Biochemist: A lone phenylalanine stands out at this site, in a loop amid aliphatic and basic residues. The target is a heme NO-binding domain-containing protein from Myxococcota, possibly just one domain of it.

Its sequence is: MSVQISNPAARGMAFLGVFKSLREELGPERLAAYLRGWGPELAELSALRLTRTEWYGYPAFAQLLAGAERDLGDGSGALCRRLGGAAAKRDLGGAFAVLKLLASPQHLIGAAERVWPRYYRDAGRMEAVSTRPTHTVLRIHEFPAMVPEHCRMMEGWMIAAMGVLGATVSPGARETTCMKHGPYHEFTCTWTR

The starting nanobody is: QVQLQESGGGLVQAGGSLRLSCAASGRTSSILAMAWFRQTPGKEREFVAAINWSDGSTLYADSVKGRLTISRGNAKNTVSLQMNVLKPDDTAVYYCAAITSRNNFEPEYWGQGTQVTVSS

The predicted pose of the binder on its target:
């Protein structure tokens, strides 16, 4: 592990959610054996007690997602979408549960700007750009380091979050622009109740 | 600005019942929802139940559905948590919380907590 927090960074809760989902698929012995094959930083993270509130380098988080998709998934991003969906269900079933009483799916997505920095630091800026009741657009500015696997995780998160809030996303949440080809990462979805 | 005071905690045998109450004072007109959370040592607070202040709709954690009921109390600006068929796993400090903004993903105001202990 580095001596200091890398810039950008991800909060421990993001890592712990991924490990929980992988542990459920593999069991503790297979997960531990799998992670021993990774570089020393990831191996140390998996062997050390991560805390939900501490910050860790974003490259380690990106490597966790990419490695999982490559080695446990099929390379399509489907595993990372499932990880995002699981994260949304945990997030909105826990401390965020009260939002289901107070906010429409549209209103919740509009609050995403405040949620992003609680999970990621020095990782650009989230902007909610929805102008219609059933159409949601999220953009992440100034984060060229964001990896495709994390973008797939965002897609899965959006679908599951809308579902927890009582909406059906159709045909799906999609990244419509990324910073490799445009000025920001952009994710869109259309939904019904 | 909003002050919350829990009451009703105590020791109860498994299978028993307990009723918690929480009174809100101060700038209570800003309250959008009231909720109960619980916490065991070394763990994060866990959501239990919530009630929307304007329309009375409720939400429960899966672990407590069918056993616990949140409702507005008879006294102004109070909520109650009726706890039935209690299990040792329900032992925790129970906190009342108030939500005054839709822009925050966690409650802004918390009570001091009341201990519930369920003996086997």
């Amino acid at each position: 592990m580095s001596v200091q927090i890398s810039n950008p960074a991800a909060r421990g809760m993001a890592f712990l959610g991924v490990f929980k989902s992988l542990r459920e698929e593999l069991g503790p012995e297979r997960l531990a054996a799998y992670l021993r094959g990774w570089g020393p930083e990831l191996a140390e993270l998996s062997a050390l007690r991560l805390t939900r509130t501490e910050w860790y380098g974003y490259p380690a988080f990106a490597q966790l997602l990419a490695g999982a998709e490559r080695d446990l998934g099929d390379g399509s991003g489907a595993l990372c979408r499932r990880l995002g969906g699981a994260a949304a269900k945990r997030d909105l079933g826990g401390a965020f549960a009260v939002l289901k009483l107070l906010a429409s799916p549209q209103h919740l997505i509009g609050a995403a700007e405040r949620v992003w920095p609680r999970y990621y630091r020095d990782a650009g800026r989230m902007e909610a750009v929805s102008t219609r009741p059933t159409h949601t657009v999220l953009r992440i500015h100034e984060f060229p380091a964001m990896v495709p696997e994390h973008c797939r995780m965002m897609e899965g998160w959006m679908i599951a979050a809308m579902g927890v809030l009582g909406a059906t996303v159709s045909p799906g949440a999609r990244e419509t622009t990324c910073m490799k080809h445009g000025p920001y990462h952009e994710f869109t979805c259309t939904w019904t109740r | 600005q909003v002050q919350l005071q829990e009451s009703g905690g105590g020791l109860v045998q498994a299978g028993g019942s307990l009723r918690l109450s929480c009174a809100a004072s101060g700038r209570t007109s800003s309250i959008l929802a009231m909720a109960w959370f619980r916490q065991t040592p070394g763990k994060e607070r866990e959501f239990v139940a919530a009630i929307n202040w304007s329309d009375g709709s409720t939400l429960y954690a899966d672990s407590v559905k069918g056993r616990l009921t949140i409702s507005r109390g008879n006294a102004k600006n109070t909520v109650s948590l009726q706890m039935n068929v209690l299990k040792p796993d329900d032992t925790a400090v129970y906190y009342c919380a108030a939500i005054t903004s839709r822009n925050n993903f966690e409650p802004e105001y918390w009570g001091q907590g009341t201990q519930v202990t369920v003996s086997s």

How do they meet?

Structural biologist: Every structure and binding outcome here is computed, not measured. Numbering runs sequentially along each chain, without an antibody scheme. The nanobody's CDR3 covers that phenylalanine, Phe96, while CDR1, CDR2 and the framework meet the target's stretch from Ala97 to Leu102. Each variant is made from, and compared with, the best design so far, the incumbent.

Biochemist: In CDR3, Phe105 touches target Phe96, Ala111 and Val115. What does Phe105 to Pro do?

Structural biologist: It ranks higher and becomes the incumbent. Proline keeps target Phe96 and Val115 and trades Ala111 for Arg114, while binder Glu106 now reaches Phe96 too. Its ring may hold the loop in a shape that suits this surface.

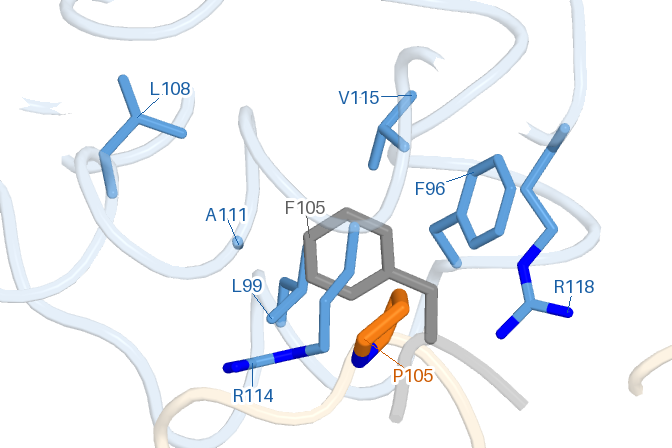
Phe105 to Pro, with the old side chain gray, the new one orange, and target residues including Phe96, Arg114 and Val115 blue. In every panel, a dashed line is a polar contact in that particular model; only those that persist from model to model count as bonds in the text.

Biochemist: On either side of it, Asn104 grazes target Leu99 and Arg114, and Glu106 meets Phe96 and forms a salt bridge with Arg118. What about Asn104 to Tyr with Glu106 to Leu?

Structural biologist: Predicted affinity decreases. Tyrosine rests against target Arg114 and leucine against Ala95 and Phe96, but the salt bridge goes, as does binder Asn103's backbone hydrogen bond to Arg114. The added hydrophobic contact probably cannot repay those losses.

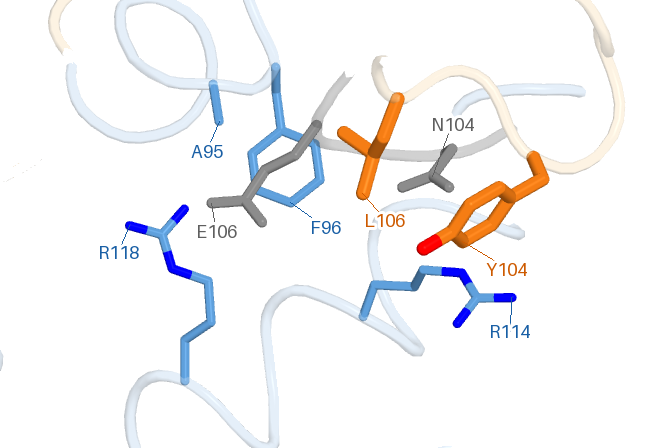
Glu106 to Leu and Asn104 to Tyr, with target Phe96, Arg114 and Arg118.

Biochemist: Also in CDR3, Ile99 touches target Val98 and Leu102, and Asn103 has that backbone bond. Suppose we combine Ile99 to Gln and Asn103 to Ile?

Structural biologist: This variant is predicted to bind far better, and both mutations carry forward. Glutamine keeps the same neighbors, while Ile103 lies along the target helix at His107, Gly110 and Arg114. Glycine plausibly leaves room there for a branched hydrophobe, though neither mutation is tested alone.

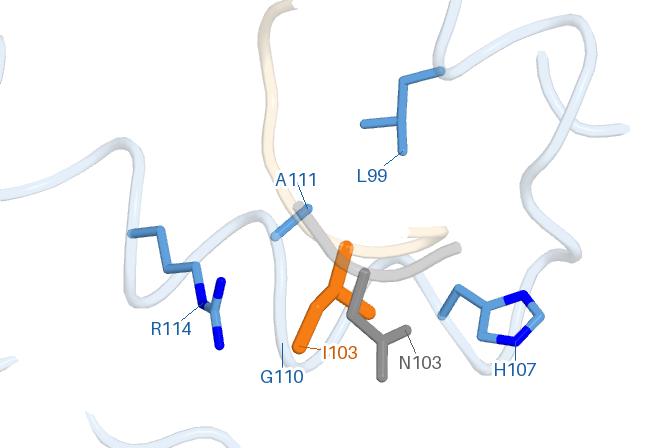
Asn103 to Ile, with target His107, Gly110 and Arg114.

Biochemist: In CDR2, Asn52 leans on target Leu101. How does Asn52 to Ile fare?

Structural biologist: It ranks about level, so the incumbent stays. Isoleucine meets the same leucine, and making this contact more hydrophobic apparently adds little.

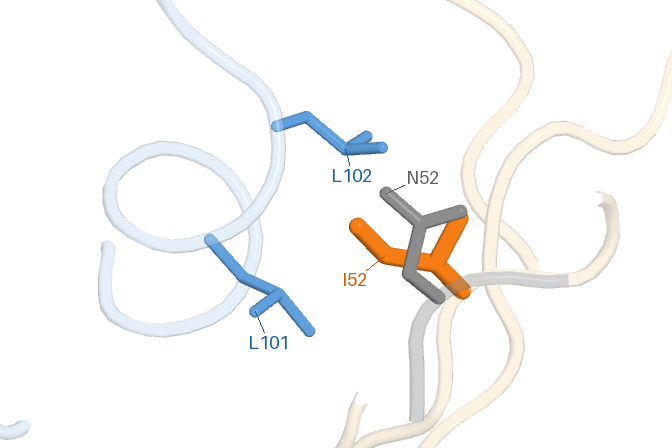
Asn52 to Ile, beside target Leu101 and Leu102.

Biochemist: CDR3's Arg102 hydrogen-bonds to the backbone of target Leu102 and touches His107. Binder Pro105 now sits among target Phe96, Arg114, Val115 and Arg118. What of Arg102 to Gln with Pro105 to Val?

Structural biologist: The pair scores far below the incumbent. Glutamine keeps His107 but loses the hydrogen bond, and valine loses Arg118. A shorter reach and a less constrained loop could both contribute.

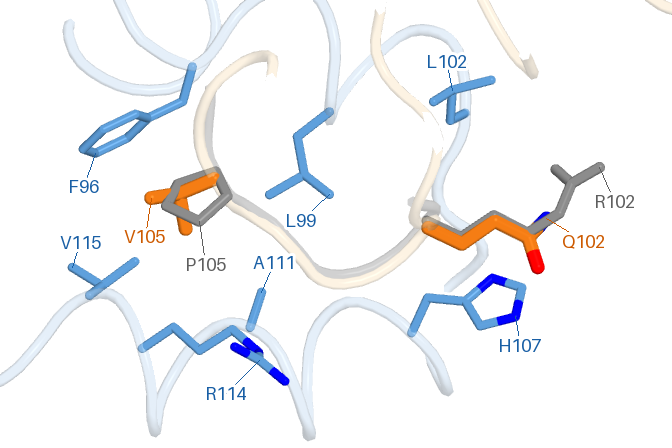
Pro105 to Val and Arg102 to Gln, with target Phe96, Leu102, His107 and Val115.

Biochemist: Ala33 in CDR1 contacts target Leu102. What happens with Ala33 to Leu?

Structural biologist: Predicted affinity decreases sharply. Leucine adds contacts with target Val98 and Leu101, but contacts shift elsewhere too, with binder Glu106 leaving target Ala95. I suspect the bulk nudges the nanobody out of its seat.

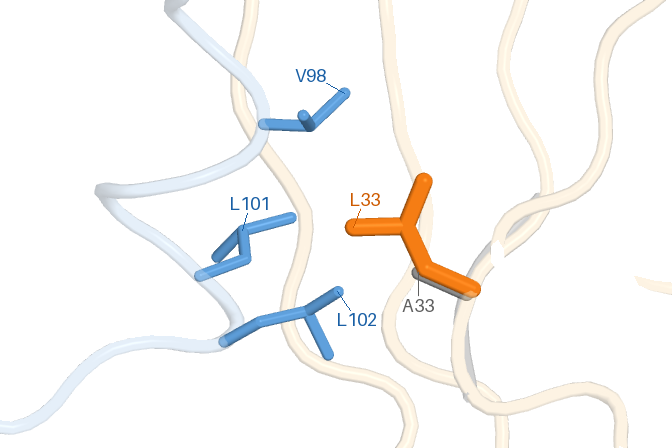
Ala33 to Leu, with target Val98, Leu101 and Leu102.

Biochemist: Thr58 in CDR2 skims target Leu101, and binder Gln99 lies against target Val98 and Leu102. How about Thr58 to Asp with Gln99 to Arg?

Structural biologist: That ranks far lower. Aspartate stays peripheral, while arginine adds target Leu99 and binder Pro107 loses Val98. A charge in this hydrophobic patch may be costly, although the aspartate could share the blame.

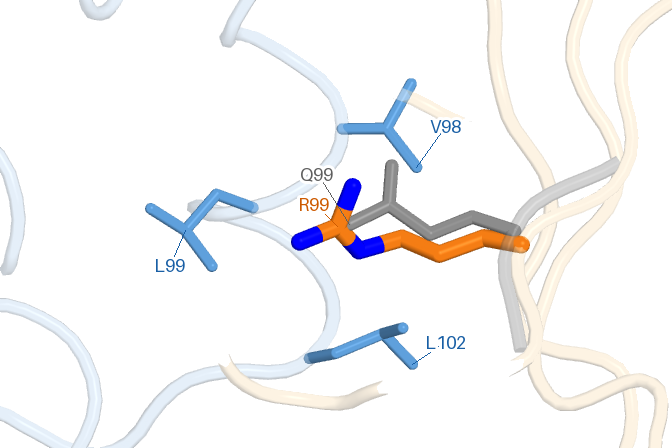
Gln99 to Arg, with target Val98, Leu99 and Leu102.

Biochemist: Take that same glutamine on Val98 and Leu102, and the proline between target Phe96 and the helix. What do Gln99 to Ala and Pro105 to Phe give?

Structural biologist: Together they are predicted to be very harmful. Alanine hardly reaches either partner. Phenylalanine extends to target Leu99, Leu108 and Trp157 but leaves Arg114 and Arg118, and binder Asn104 loses its hydrogen bond to Arg114. Reaching deeper seems not to compensate.

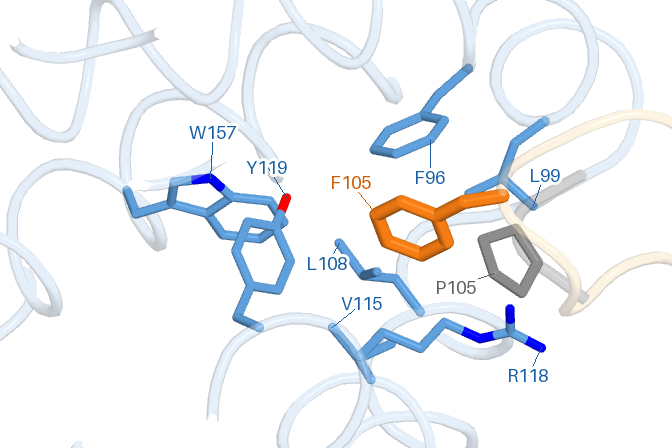
Pro105 to Phe, with target Phe96, Leu99, Leu108 and Trp157.

Biochemist: Binder Ala33 rests on target Leu102, and CDR3's Ser101 only brushes Leu102 and Arg114. And Ala33 to Val with Ser101 to Met?

Structural biologist: The variant is predicted to bind worse. Valine adds target Val98 and Leu101, methionine gains nothing, and binder Asn52 and Ile103 lose target Leu101 and His107, respectively. Crowding at position 33 would again fit.

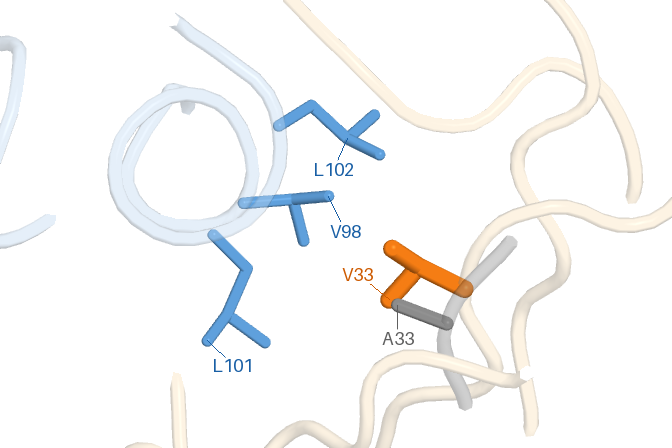
Ala33 to Val, with target Val98, Leu101 and Leu102.

Biochemist: CDR1's Leu32 touches target Leu102, and CDR2's Leu59 spans target Ala97, Lys100 and Leu101. What follows from Leu32 to Ile with Leu59 to Lys?

Structural biologist: A large decrease in predicted affinity. Isoleucine keeps its partner, but lysine retains only Leu101. It gives up hydrophobic coverage and may be repelled by the target's Lys100.

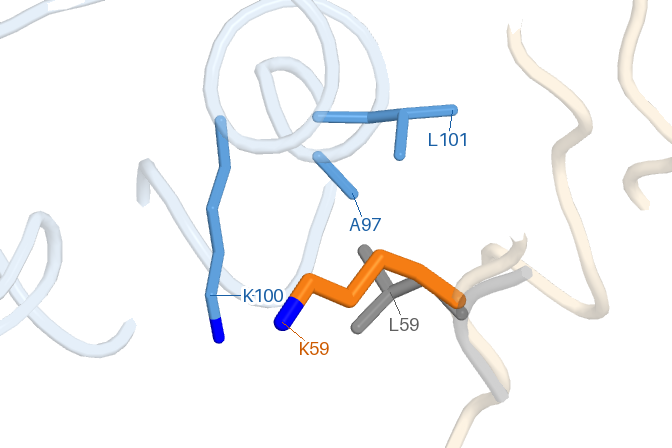
Leu59 to Lys, with target Ala97, Lys100 and Leu101.

Biochemist: With Leu59 on that same patch and Pro105 against target Phe96 and the helix, what about Leu59 to His plus Pro105 to Val?

Structural biologist: It scores far below the incumbent. Histidine loses target Leu101, and valine loses Val115 and Arg118. Two hydrophobic contact areas appear to loosen at once.

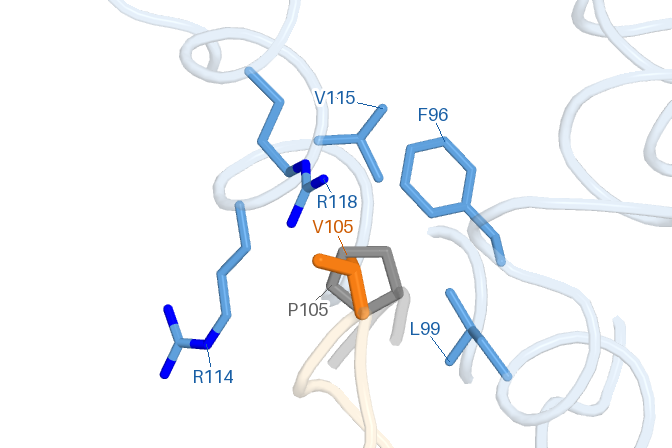
Pro105 to Val, with target Phe96, Arg114, Val115 and Arg118.

Biochemist: Binder Asn52 meets target Leu101, and binder Ile103 covers target His107, Gly110 and Arg114. How do Asn52 to Arg and Ile103 to Gly compare?

Structural biologist: As a pair they are predicted to be harmless but no improvement, so the incumbent holds. Glycine offers only a backbone hydrogen bond to Arg114, while arginine bonds to target Leu101's backbone and touches Leu101 and Leu102. A gain may offset a loss, or Ile103 may matter less than its contacts suggest.

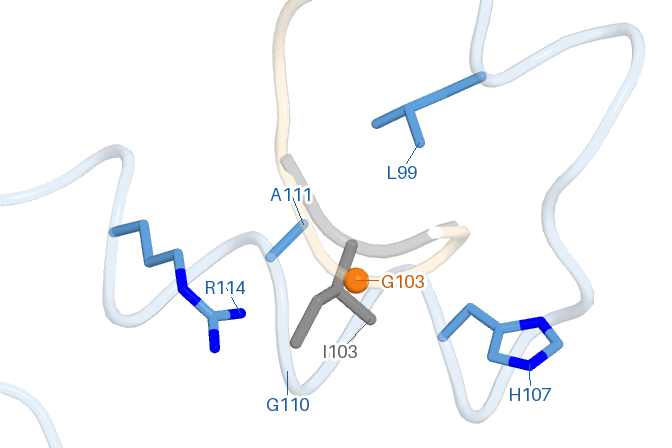
Ile103 to Gly, with target His107, Gly110 and Arg114.

Biochemist: Back in CDR1, against target Leu102, what does Ala33 to Tyr do?

Structural biologist: It is predicted to bind far worse. The ring takes up target Val98 and Leu102, and binder Gln99 loses both. Tyrosine seems to displace its own CDR3 neighbor.

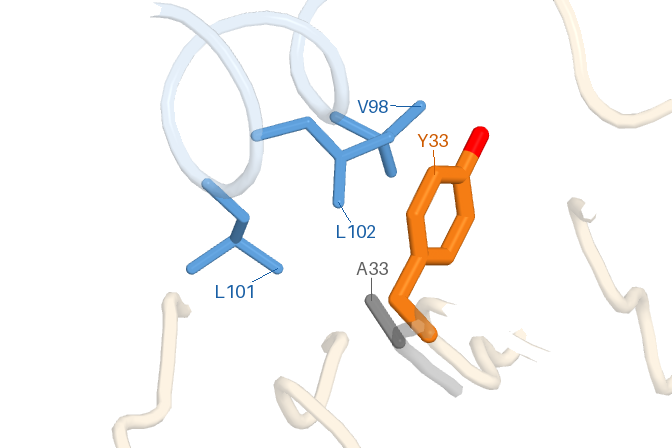
Ala33 to Tyr, with target Val98, Leu101 and Leu102.

Biochemist: Ser57 in CDR2 grazes target Leu101. What if Ser57 to Ile accompanies Ala33 to Arg, at that Leu102 contact?

Structural biologist: The variant ranks far lower. Its placement on the target is too uncertain to describe contacts, so they cannot explain the result. A long, charged residue at position 33 is a reasonable suspect.

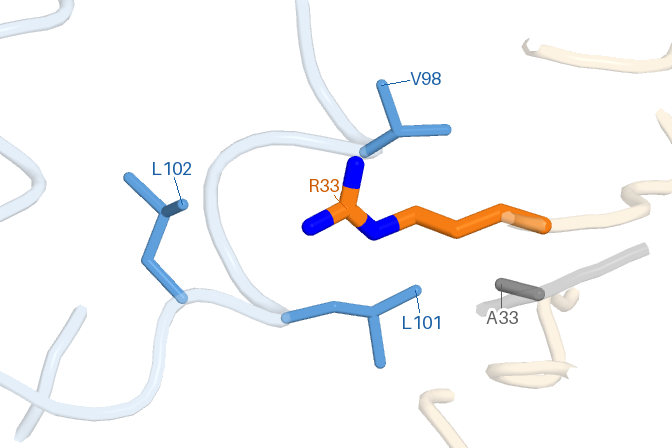
Ala33 to Arg, with target Val98, Leu101 and Leu102.

Biochemist: And Ser57 to Met alone, from that same glancing contact with target Leu101?

Structural biologist: Predicted affinity is essentially unchanged, and serine stays. Methionine does settle against Leu101, but a contact at the rim is probably worth little.

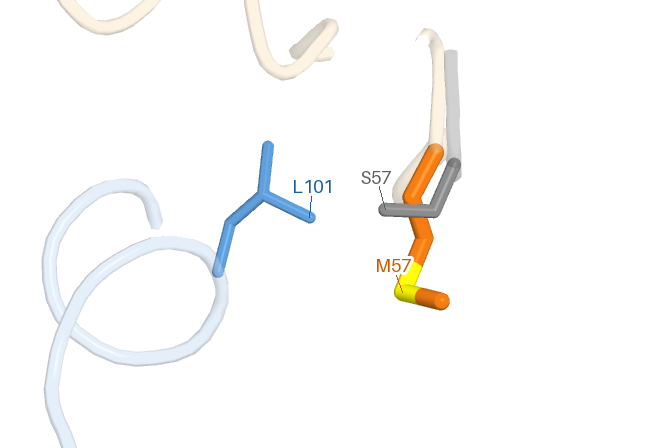
Ser57 to Met, beside target Leu101.

Biochemist: Consider Ser57 to Trp at that rim, with Pro105 to Leu among target Phe96, Arg114, Val115 and Arg118. Where does that land?

Structural biologist: It scores below the incumbent. Tryptophan scarcely engages target Leu101, and leucine keeps proline's partners. However, binder Leu59 loses target Ala97, binder Ile103 loses target His107, and the hydrogen bond to Arg114 passes from binder Asn104 to Ile103's backbone. Proline's value may lie in positioning its neighbors.

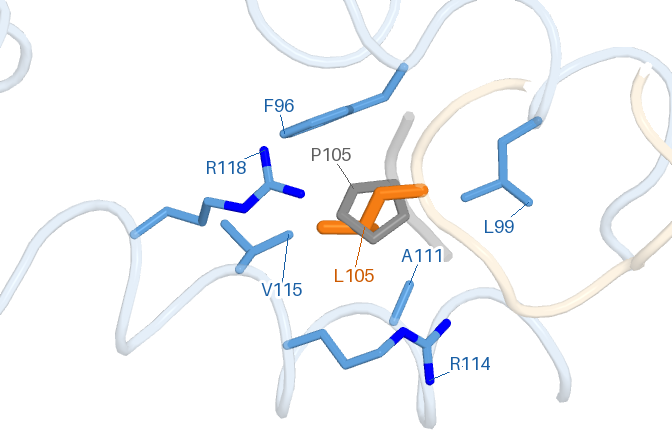
Pro105 to Leu, with target Phe96, Arg114, Val115 and Arg118.

Biochemist: Binder Leu32 contacts target Leu102, and Asn104 makes that bond to Arg114. What about Leu32 to Val with Asn104 to Ile?

Structural biologist: The combination is predicted to be harmful. Valine still reaches Leu102, but isoleucine only skims target Leu99 and Arg114. Its side chain cannot hydrogen-bond, which may explain part of the decline.

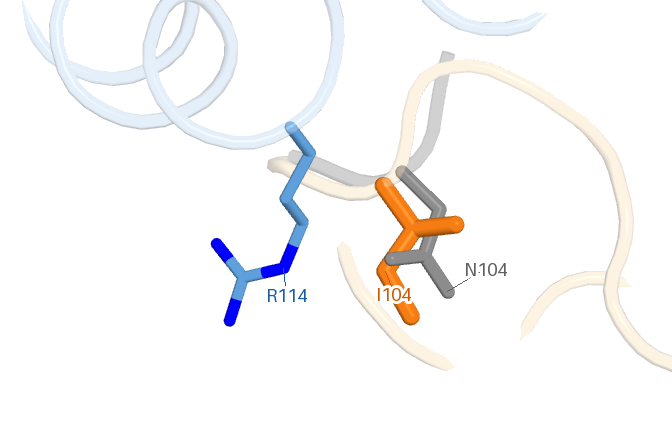
Asn104 to Ile, beside target Arg114.

Biochemist: Which design comes out best overall?

Structural biologist: The one carrying Ile99 to Gln, Asn103 to Ile and Phe105 to Pro. It is predicted to bind far better than the start, with a confidently modelled interface.

Its sequence is: QVQLQESGGGLVQAGGSLRLSCAASGRTSSILAMAWFRQTPGKEREFVAAINWSDGSTLYADSVKGRLTISRGNAKNTVSLQMNVLKPDDTAVYYCAAQTSRINPEPEYWGQGTQVTVSS

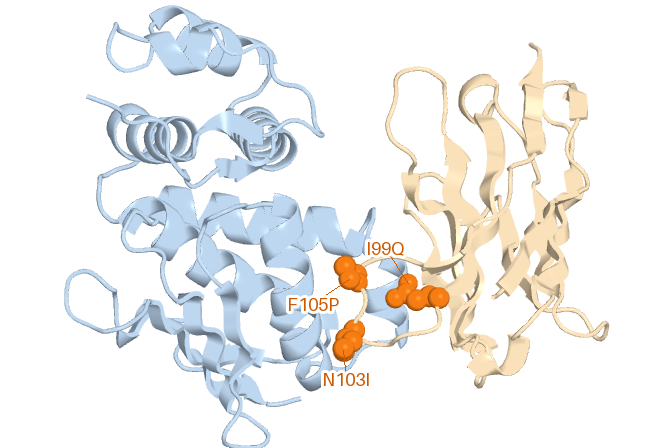
The final complex, with the target pale blue, the binder pale orange and the side chains that differ from the start as orange spheres.

Biochemist: So what does this target want from a binder?

Structural biologist: The predictions favor a close fit around its hydrophobic stretch from Phe96 to Leu102. On the binder, that means leucines at 32 and 59, a small alanine at 33 and an uncharged glutamine at 99, supported by framework Phe37 and Phe47. Against the neighboring helix, they favor a rigid proline at 105 and accommodate isoleucine at 103.

Polar contacts surround this core: binder Arg102 to the backbone of target Leu102, binder Asn104 to target Arg114, and binder Glu106 to target Arg118. Binder Glu44 also pairs with target Arg52, though no variant tests it.

The predictions argue most clearly against enlarging binder position 33. From paired mutations, they also disfavor replacing Pro105, putting positive charge at 59 or 99, and giving up the polar bonds at 102, 104 and 106. Positions 52 and 57 tolerate some change without predicted gain. Extra contacts seem to be a poor bargain when they unsettle existing ones.